# A nanobody on the helices and loops of a Streptomyces DUF4326 protein

The surface covered by this nanobody (VHH) belonged to a DUF4326 domain-containing protein from Streptomyces. It consisted mostly of helices and loops, with aromatic side chains and a methionine bordered by charged residues. The structures and effects described here all came from prediction, and nothing was measured.

Target: MSQTRIQRKRTPGWRLADATTNPLGAVIVSRPSRFGNPFTIKDAIEAEWSDPHSACAEMYGEWLRVGTEGGWFNETYRIGKQAFDRRRVLADLHLLRGKDLACTCPLDKPCHADVLLKLANQPEGVA

Starting nanobody: DVQLVESGGGLVQPGGSLRLSCAASESSIRFPVLAWYRQGPGEQRELVAVILFKKYIYYADSVKGRFTISRDNAKNMVYLLMSNLRPEDTAVYYCNRIYEEPWGQGTQVTVSS

Here is the predicted structure of the unmutated complex.
């Protein structure tokens, strides 16, 4: 399997194209991408989680898995002027299939990109 | 695998109170979305309360105003404070992620004179 998580760096000269050997390419999924995680590390720290990275990644996965029918989650969350819409993420998961996913999180930390890798690469026609 | 363990059940008179606890088998912080369910004799398991992070809290209509869900994320604990208990609250109480299996052993709450 060629699709994997890669770390987006902020160093001068870093390029997404150089960071992947995947022939299908890579996609940045950190904010401000539509695939960004609206459940921020800051929020997890304020909620007193001792493992904020795990809490945020799990929250992102539960948001996508559970949905809004029970009223527990909003369809859209906003950070500043940007909206993160659950329906759009799910509708656009096909754009991520087979590609490397880049986020600023260190590779040894849980990240919402792990959730997206799993969801986007589920076998088609699983029935 | 991390397991969720329920405790704090017991026998209580109508109008009484109990506090249930839900703990992960490992000390790490997990399960930002957690729910309490209950199953009475001969009944289907029903959702009682949901807590996300610490701030997003939801209750079933049958327990609203009487039950309080809370969490201590530093201790990796979720609680259900049950007040003004009624005989119909008699059930085995479970904590779990929403729509997930397997279920733990649960903790028995019996409300009886």
């Amino acid at each position: 399997m060629s699709q994997t998580r890669i770390q987006r760096k902020r160093t001068p000269g870093w390029r997404l194209a150089d960071a992947t050997t995947n022939p299908l390419g890579a996609v940045i999924v950190s904010r401000p991408s539509r695939f960004g995680n609206p459940f921020t590390i800051k929020d997890a720290i304020e909620a007193e989680w001792s493992d904020p990275h795990s809490a945020c990644a799990e929250m992102y996965g539960e948001w996508l898995r559970v949905g809004t029918e029970g009223g527990w989650f909003n369809e859209t969350y906003r950070i500043g002027k940007q909206a993160f819409d659950r329906r759009r993420v799910l509708a656009d998961l096909h754009l991520l299939r087979g590609k490397d996913l880049a986020c600023t999180c260190p590779l040894d930390k849980p990240c919402h990109a792990d959730v997206l890798l799993k969801l986007a690469n589920q076998p088609e026609g699983v029935a | 695998d991390v397991q969720l363990v329920e405790s704090g059940g017991g026998l209580v008179q109508p109008g009484g109170s109990l506090r249930l606890s839900c703990a992960a088998s490992e000390s790490s912080i997990r399960f930002p979305v957690l729910a309490w369910y209950r199953q009475g004799p001969g009944e289907q398991r029903e959702l009682v309360a949901v807590i996300l992070f610490k701030k997003y809290i939801y209750y079933a209509d049958s327990v609203k105003g009487r039950f309080t869900i809370s969490r201590d994320n530093a201790k990796n604990m979720v609680y259900l404070l049950m007040s003004n208990l009624r005989p119909e609250d008699t059930a085995v109480y479970y904590c779990n992620r929403i729509y997930e299996e397997p279920w733990g052993q649960g903790t028995q709450v019996t409300v009886s004179s």

Numbering runs sequentially along each chain, without an antibody scheme. All mutations were in the binder. Each variant was built on and compared with the best design so far, called the working design.

## CDR2 and the charged side of CDR3

The first variant combined I to S at position 29 (CDR1) with F to I at position 53 and Y to N at position 58 (both CDR2), and was predicted to bind worse. Binder F53 had rested against target F39, W49, A55 and M59, while Y58 lay on target W72 and hydrogen-bonded to its backbone. I29 only grazed target S54. The variant could not be placed reliably, perhaps because both rings were gone.

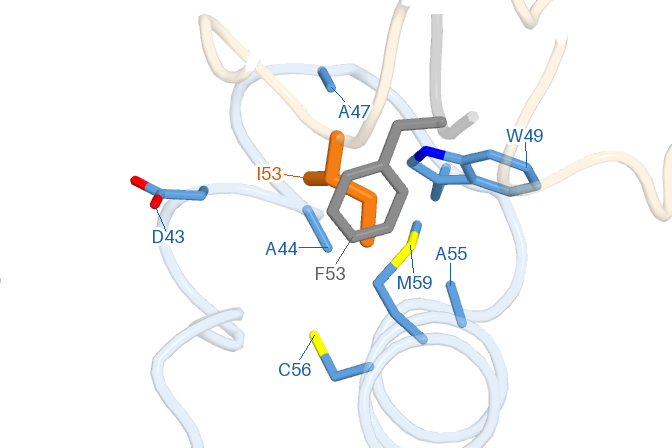
F to I at position 53 near target W49, A55 and M59, with the old side chain gray, the new one orange and target residues blue. In every panel, a dashed line is a polar contact in that particular model; a bond that most other predictions lack is treated as absent in the text.

In CDR3, R to F at position 97 with Y to D at position 99 was computed to be strongly unfavorable. Binder R97 had formed a salt bridge with target E62, though close to the like charge of target R65, and Y99 had covered target V66. No dependable binding mode emerged to show which change mattered.

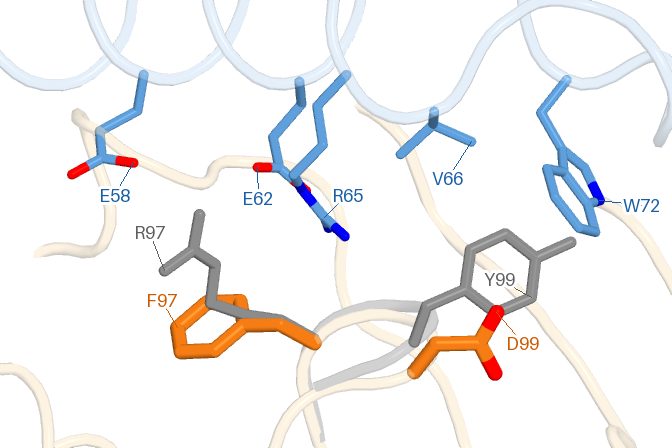
Y to D at position 99 and R to F at position 97, overlaid on the earlier pose near target E62, R65 and V66.

With I to T at position 29 and Y to F at position 58, predicted affinity was essentially unchanged. Binder T29 made no consistent contact. F58 still lay against target W72 without the hydrogen bond, suggesting that the hydroxyl was dispensable. Binder F53 gained contact with target D43 and A44, but K54 lost its salt bridge to target E48. The starting sequence remained the working design.

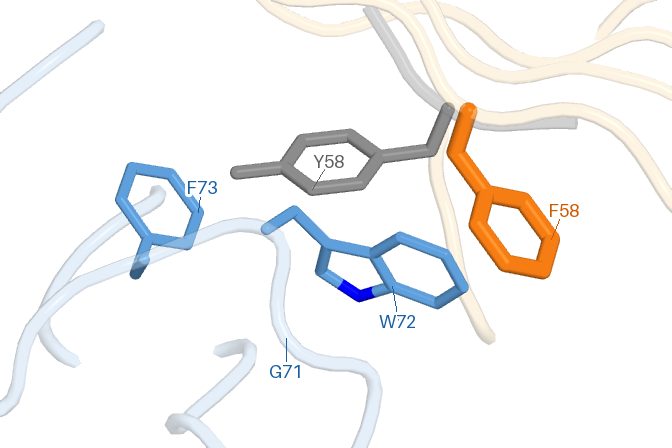
Y to F at position 58 beside target G71, W72 and F73.

## CDR1 and its neighboring loops

P to V at position 32 (CDR1) and Y to L at position 56 (CDR2) gave a variant that was superior by the score, and it became the working design. Binder V32 kept the proline's contacts with target W49, E58 and M59 and added A55, plausibly a snugger nonpolar fit. Neither residue at position 56 engaged the target steadily, though an indirect effect was possible. Binder I57 reached target W72, F53 reached target D43 and A44, and K54 traded target E48 for D43.

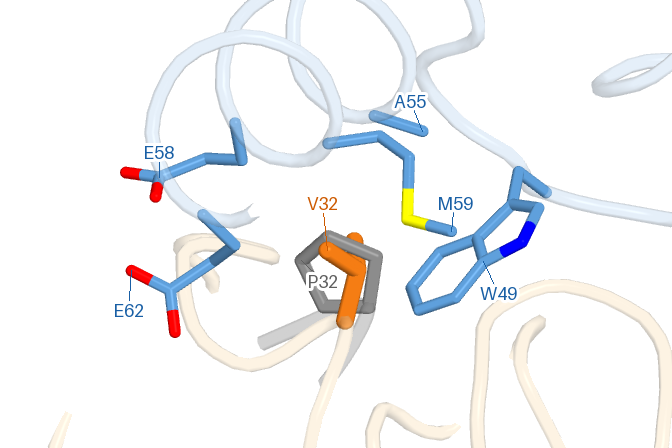
P to V at position 32 among target W49, A55, E58 and M59.

Next came F to I at position 53, K to R at position 54 and R to M at position 97. Predicted affinity decreased sharply, and the pose became uncertain. Binder F53 had contacted target D43, A44, W49, A55 and M59, a spread that isoleucine may be too small to cover. Arginine kept the charge with which K54 bridged to target D43, but methionine could not replace the bridge from R97 to target E62.

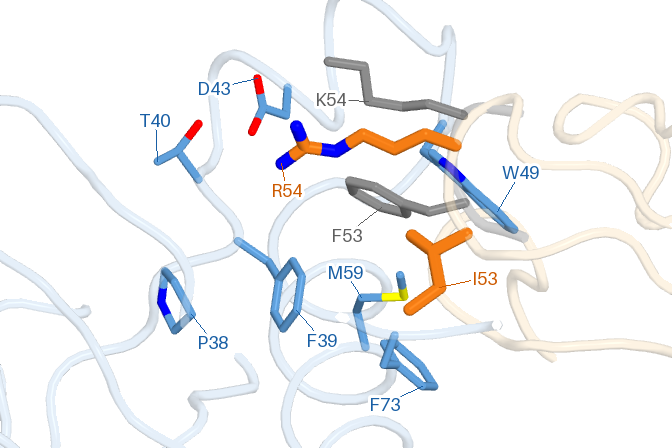
F to I at position 53 and K to R at position 54, overlaid on the earlier pose near target F39, D43 and W49.

A variant carrying F to Y at position 31 (CDR1), R to K at position 97 and I to Q at position 98 (CDR3) was predicted to bind much worse. Binder F31 had only brushed target W49, and lysine preserved the charge that had faced target E62. I98 had leaned on target W72, its backbone hydrogen-bonded to target R65. Polar glutamine there was a plausible liability, but no trustworthy complex was available to check.

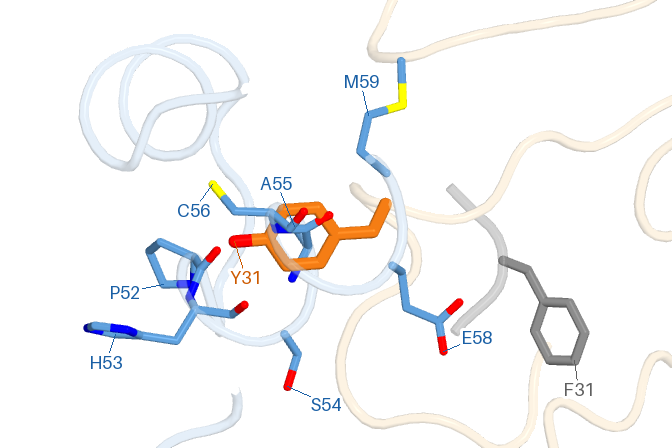
F to Y at position 31, overlaid on the earlier pose near target S54, A55 and E58.

## Around target W72, F73 and R65

The combination of L to I at position 52 (CDR2), R to Y at position 97 and Y to D at position 99 was computed to be strongly favorable, and all three were carried forward. The binder shifted on the target. Where L52 had touched target M59, W72 and F73, I52 met F39 and F73. Y97 gave up the bridge to target E62 and merely skimmed W72. D99 exchanged contact with target V66 for a salt bridge to R65, despite the nearby negative charge of E62.

In the new pose, binder I29 settled against target E58, and V33 left target E62 for M59 and W72. Replacing a positive charge near target R65 with a negative one may have helped. However, D99 had also appeared in the unfavorable variant with F97, so its value apparently depended on context.

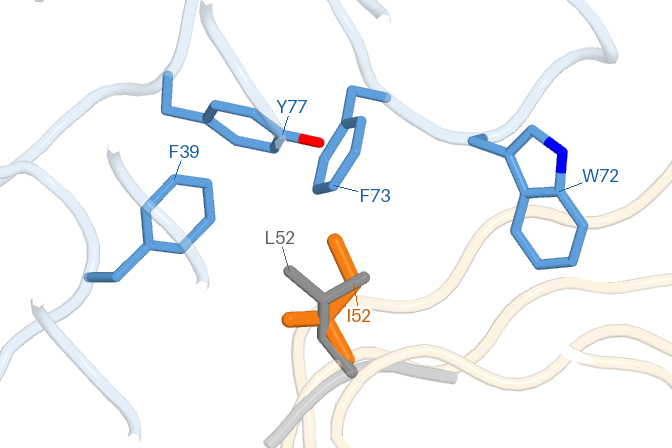
L to I at position 52 near target F39, W72 and F73, with the old binder overlaid on the new pose.

I to T at position 98 together with D to L at position 99 was far inferior by the score. Binder I98 had nestled against target V66, W72 and F73, whereas the smaller, more polar threonine hardly reached W72. L99 touched target E69 and W72 but could not pair with R65. Binder Y37 gained a hydrogen bond to target W72, which apparently did not offset these losses.

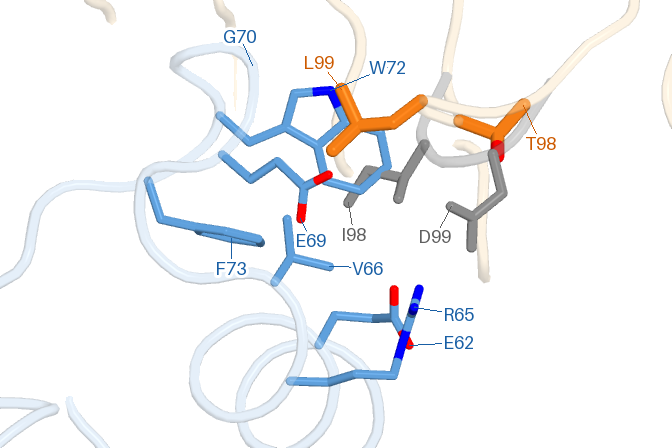
D to L at position 99 and I to T at position 98 near target R65, V66, W72 and F73.

Predicted affinity fell steeply with S to T at position 28 (CDR1), I to V at position 52 and Y to Q at position 97. Binder S28 and Y97 had only marginal contacts, with target W49 and W72 respectively. Valine, one carbon shorter than I52, may have reached target F39 and F73 less well, although the model found no convincing placement.

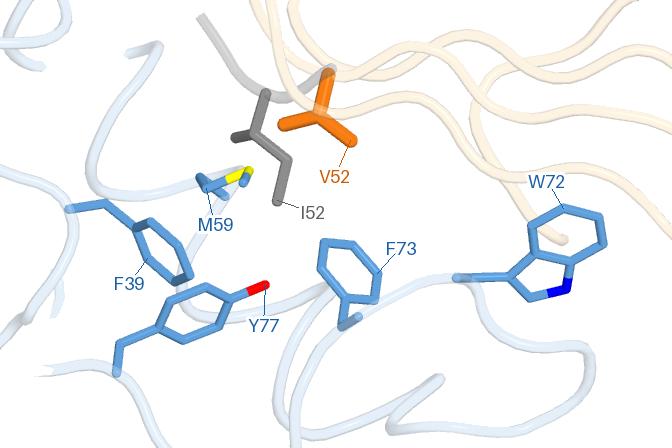
I to V at position 52 near target F39, M59 and F73.

## The faces around target W49 and M59

A to L at position 35 (CDR1) plus F to L at position 53 was predicted to bind far worse. Binder A35 had sat directly against target W72, possibly leaving no room for leucine. F53 had spanned target D43, A44, A47, W49, A55 and C56. The complex was too uncertain to separate crowding from the loss of that ring.

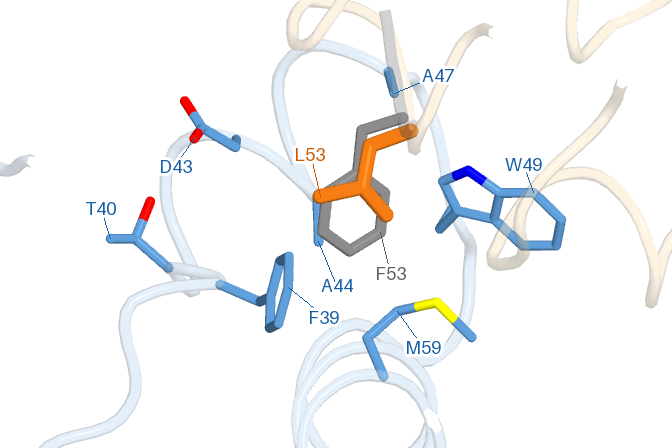
F to L at position 53, overlaid on the earlier pose near target D43, A44, A47 and W49.

Pairing F to L at position 53 with K to R at position 55 (CDR2) was computed to be highly unfavorable, with no well-defined pose. Binder K55 had formed salt bridges with target D43 and E46, which arginine could in principle retain. That left suspicion on position 53, where a broad, flat ring seemed to suit the site better than a branched chain.

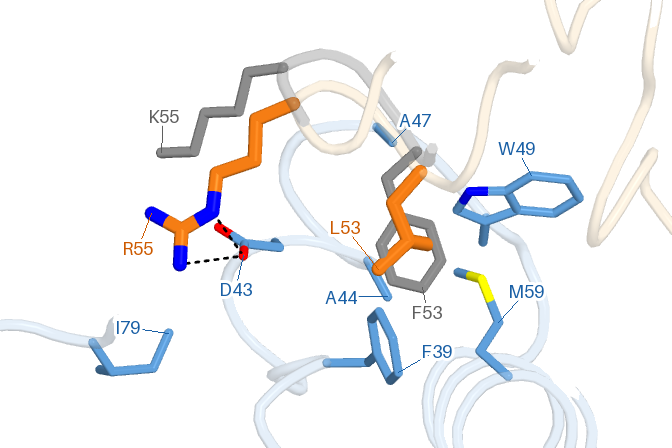
F to L at position 53 and K to R at position 55 near target D43, A47 and W49.

Three CDR1 mutations, S to D at position 28, I to N at position 29 and L to Q at position 34, caused a large decrease in predicted affinity. Binder I29 had lain along target S54, A55 and E58, while S28 and L34 sat at the fringes of target W49 and W72. Docking became unreliable, possibly because the loop lost nonpolar surface and gained a negative charge near an acidic region.

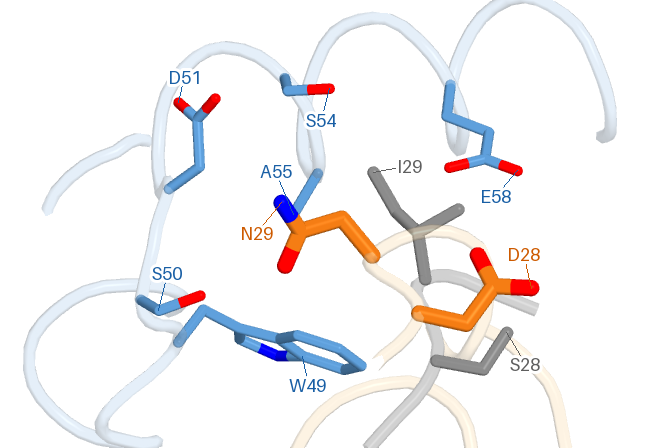
I to N at position 29 and S to D at position 28 near target W49, S54, A55 and E58.

I to L at position 52 with I to R at position 98 was markedly inferior by the score and gave no credible complex. Binder I52 had contacted target F39 and F73, and I98 target V66, W72 and F73. Leucine had been tolerated at position 52 in the earlier pose, so a long, charged arginine at that hydrophobic patch seemed the likelier problem.

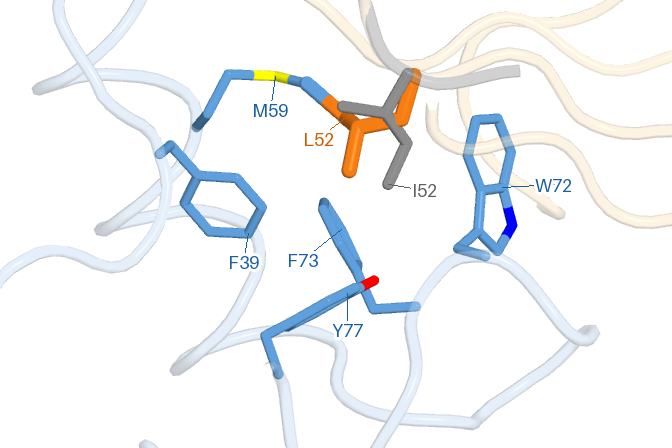
I to L at position 52 near target F39, M59 and F73.

The variant with S to L at position 28, L to P at position 34 and I to N at position 98 was predicted to bind much more weakly. Binder S28 and L34 had offered little direct contact, but proline removes a backbone hydrogen-bond donor and may have distorted the fold. Asparagine also put a polar group where I98 had met target V66, W72 and F73. No pose was secure enough to distinguish these explanations.

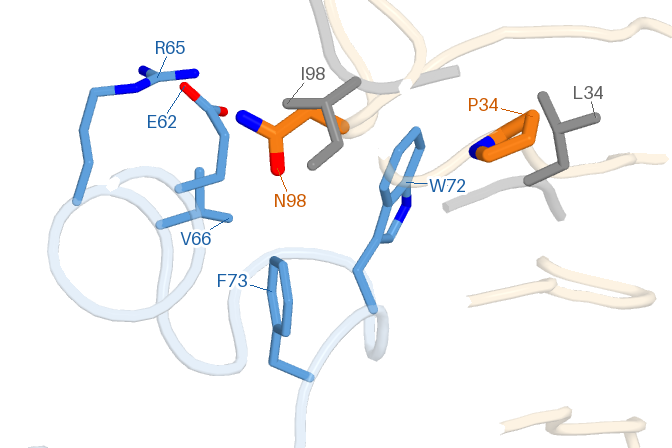
I to N at position 98 and L to P at position 34 near target V66, W72 and F73.

For V to E at position 33 (CDR1) with K to R at position 54, predicted affinity dropped substantially and the binder's placement was unresolved. Binder V33 had contacted target M59 and W72, where a carboxylate would probably be costly to bury. K54 had rested on target A47, and its replacement was chemically milder, though never tested alone.

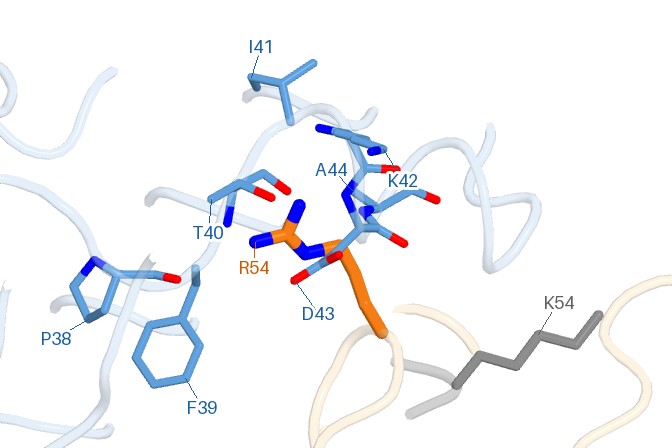
K to R at position 54, overlaid on the earlier pose near target F39, T40 and D43.

## The rim of the interface

In CDR3, N to S at position 96, Y to N at position 97 and D to I at position 99 were together computed to be very unfavorable. Binder positions 96 and 97 had just glancing contact with target W72 before and after. I99 scarcely reached target E58 and lacked the salt bridge to R65, a likely cost. Binder Y37 also exchanged its hydrogen bond to the backbone of target G70 for one to W72.

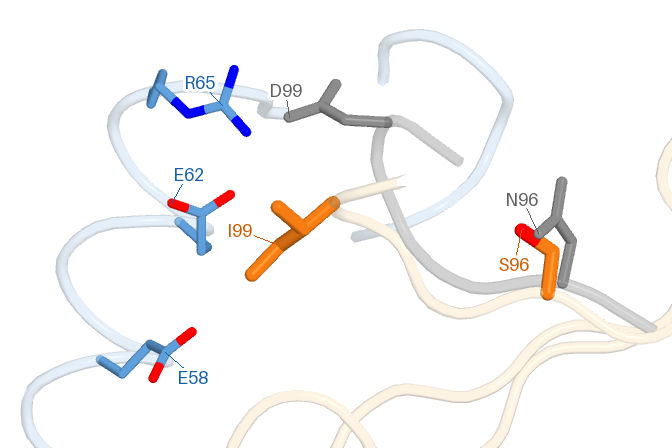
D to I at position 99 and N to S at position 96 near target E58, E62 and R65.

L to I at position 56 with N to R at position 96 was predicted to bind better, and the pair joined the working design. Binder I56 kept leucine's contact with target F39 and added Y77, so its branching may have fitted these rings better. R96, like the asparagine, only brushed target W72, and the contacts did not reveal whether it contributed.

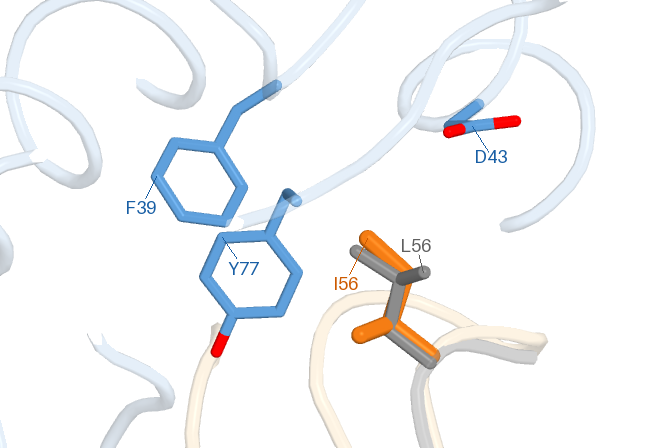
L to I at position 56 beside target F39, D43 and Y77.

I to Q at position 29 and D to Y at position 99 made a variant that was considerably inferior by the score. Binder Q29 left target S54, A55 and E58, forming a hydrogen bond from its own backbone to target W49 and another to the backbone of target S50. Y99 hydrogen-bonded to target E58 and lay against E58 and E62, but the bridge to R65 was gone. The new hydrogen bonds apparently did not repay the lost packing and charge pair.

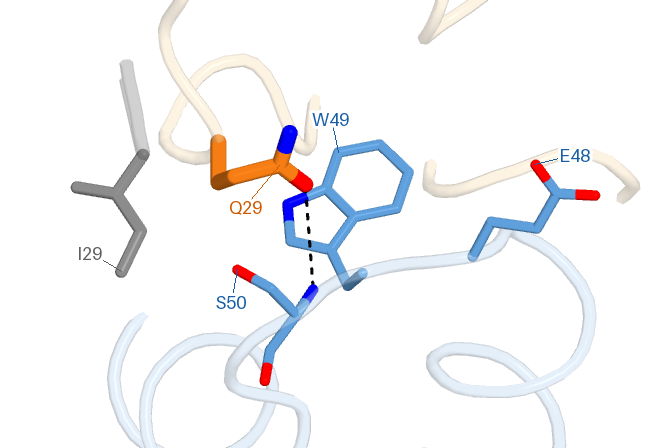
I to Q at position 29 near target E48, W49 and S50, with the old binder overlaid on the new pose.

## What this surface wants

The best design overall carried V32, I52, I56, R96, Y97 and D99. It was predicted to bind far better than the starting nanobody, with a confidently modelled interface.

Final nanobody: DVQLVESGGGLVQPGGSLRLSCAASESSIRFVVLAWYRQGPGEQRELVAVIIFKKIIYYADSVKGRFTISRDNAKNMVYLLMSNLRPEDTAVYYCRYIDEEPWGQGTQVTVSS

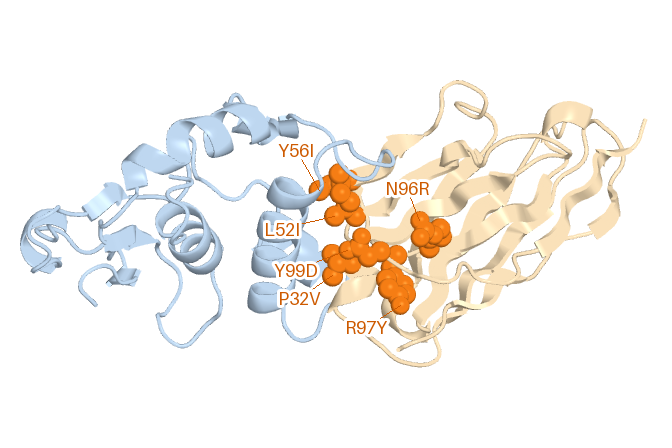
The whole final complex, with the target pale blue, the binder pale orange and side chains that differ from the start as orange spheres.

The predictions favored a hydrophobic center. That meant binder F53 spread over target A44, A47, W49 and A55, with I52 and I56 against target F39, and I98 against target W72 and F73. In CDR1 they favored compact nonpolar residues: I29 along target S54, A55 and E58, V32 and V33 on target M59, and A35 on target W72. At the edges they favored complementary charges, with binder K55 facing target E46 and D99 facing target R65.

The predictions disfavored variants that removed the ring at position 53, enlarged A35, put polar or charged side chains at 33 or 98, or, in the shifted pose, gave up I29 or D99. Because every variant combined mutations, these preferences for individual positions remain inferences.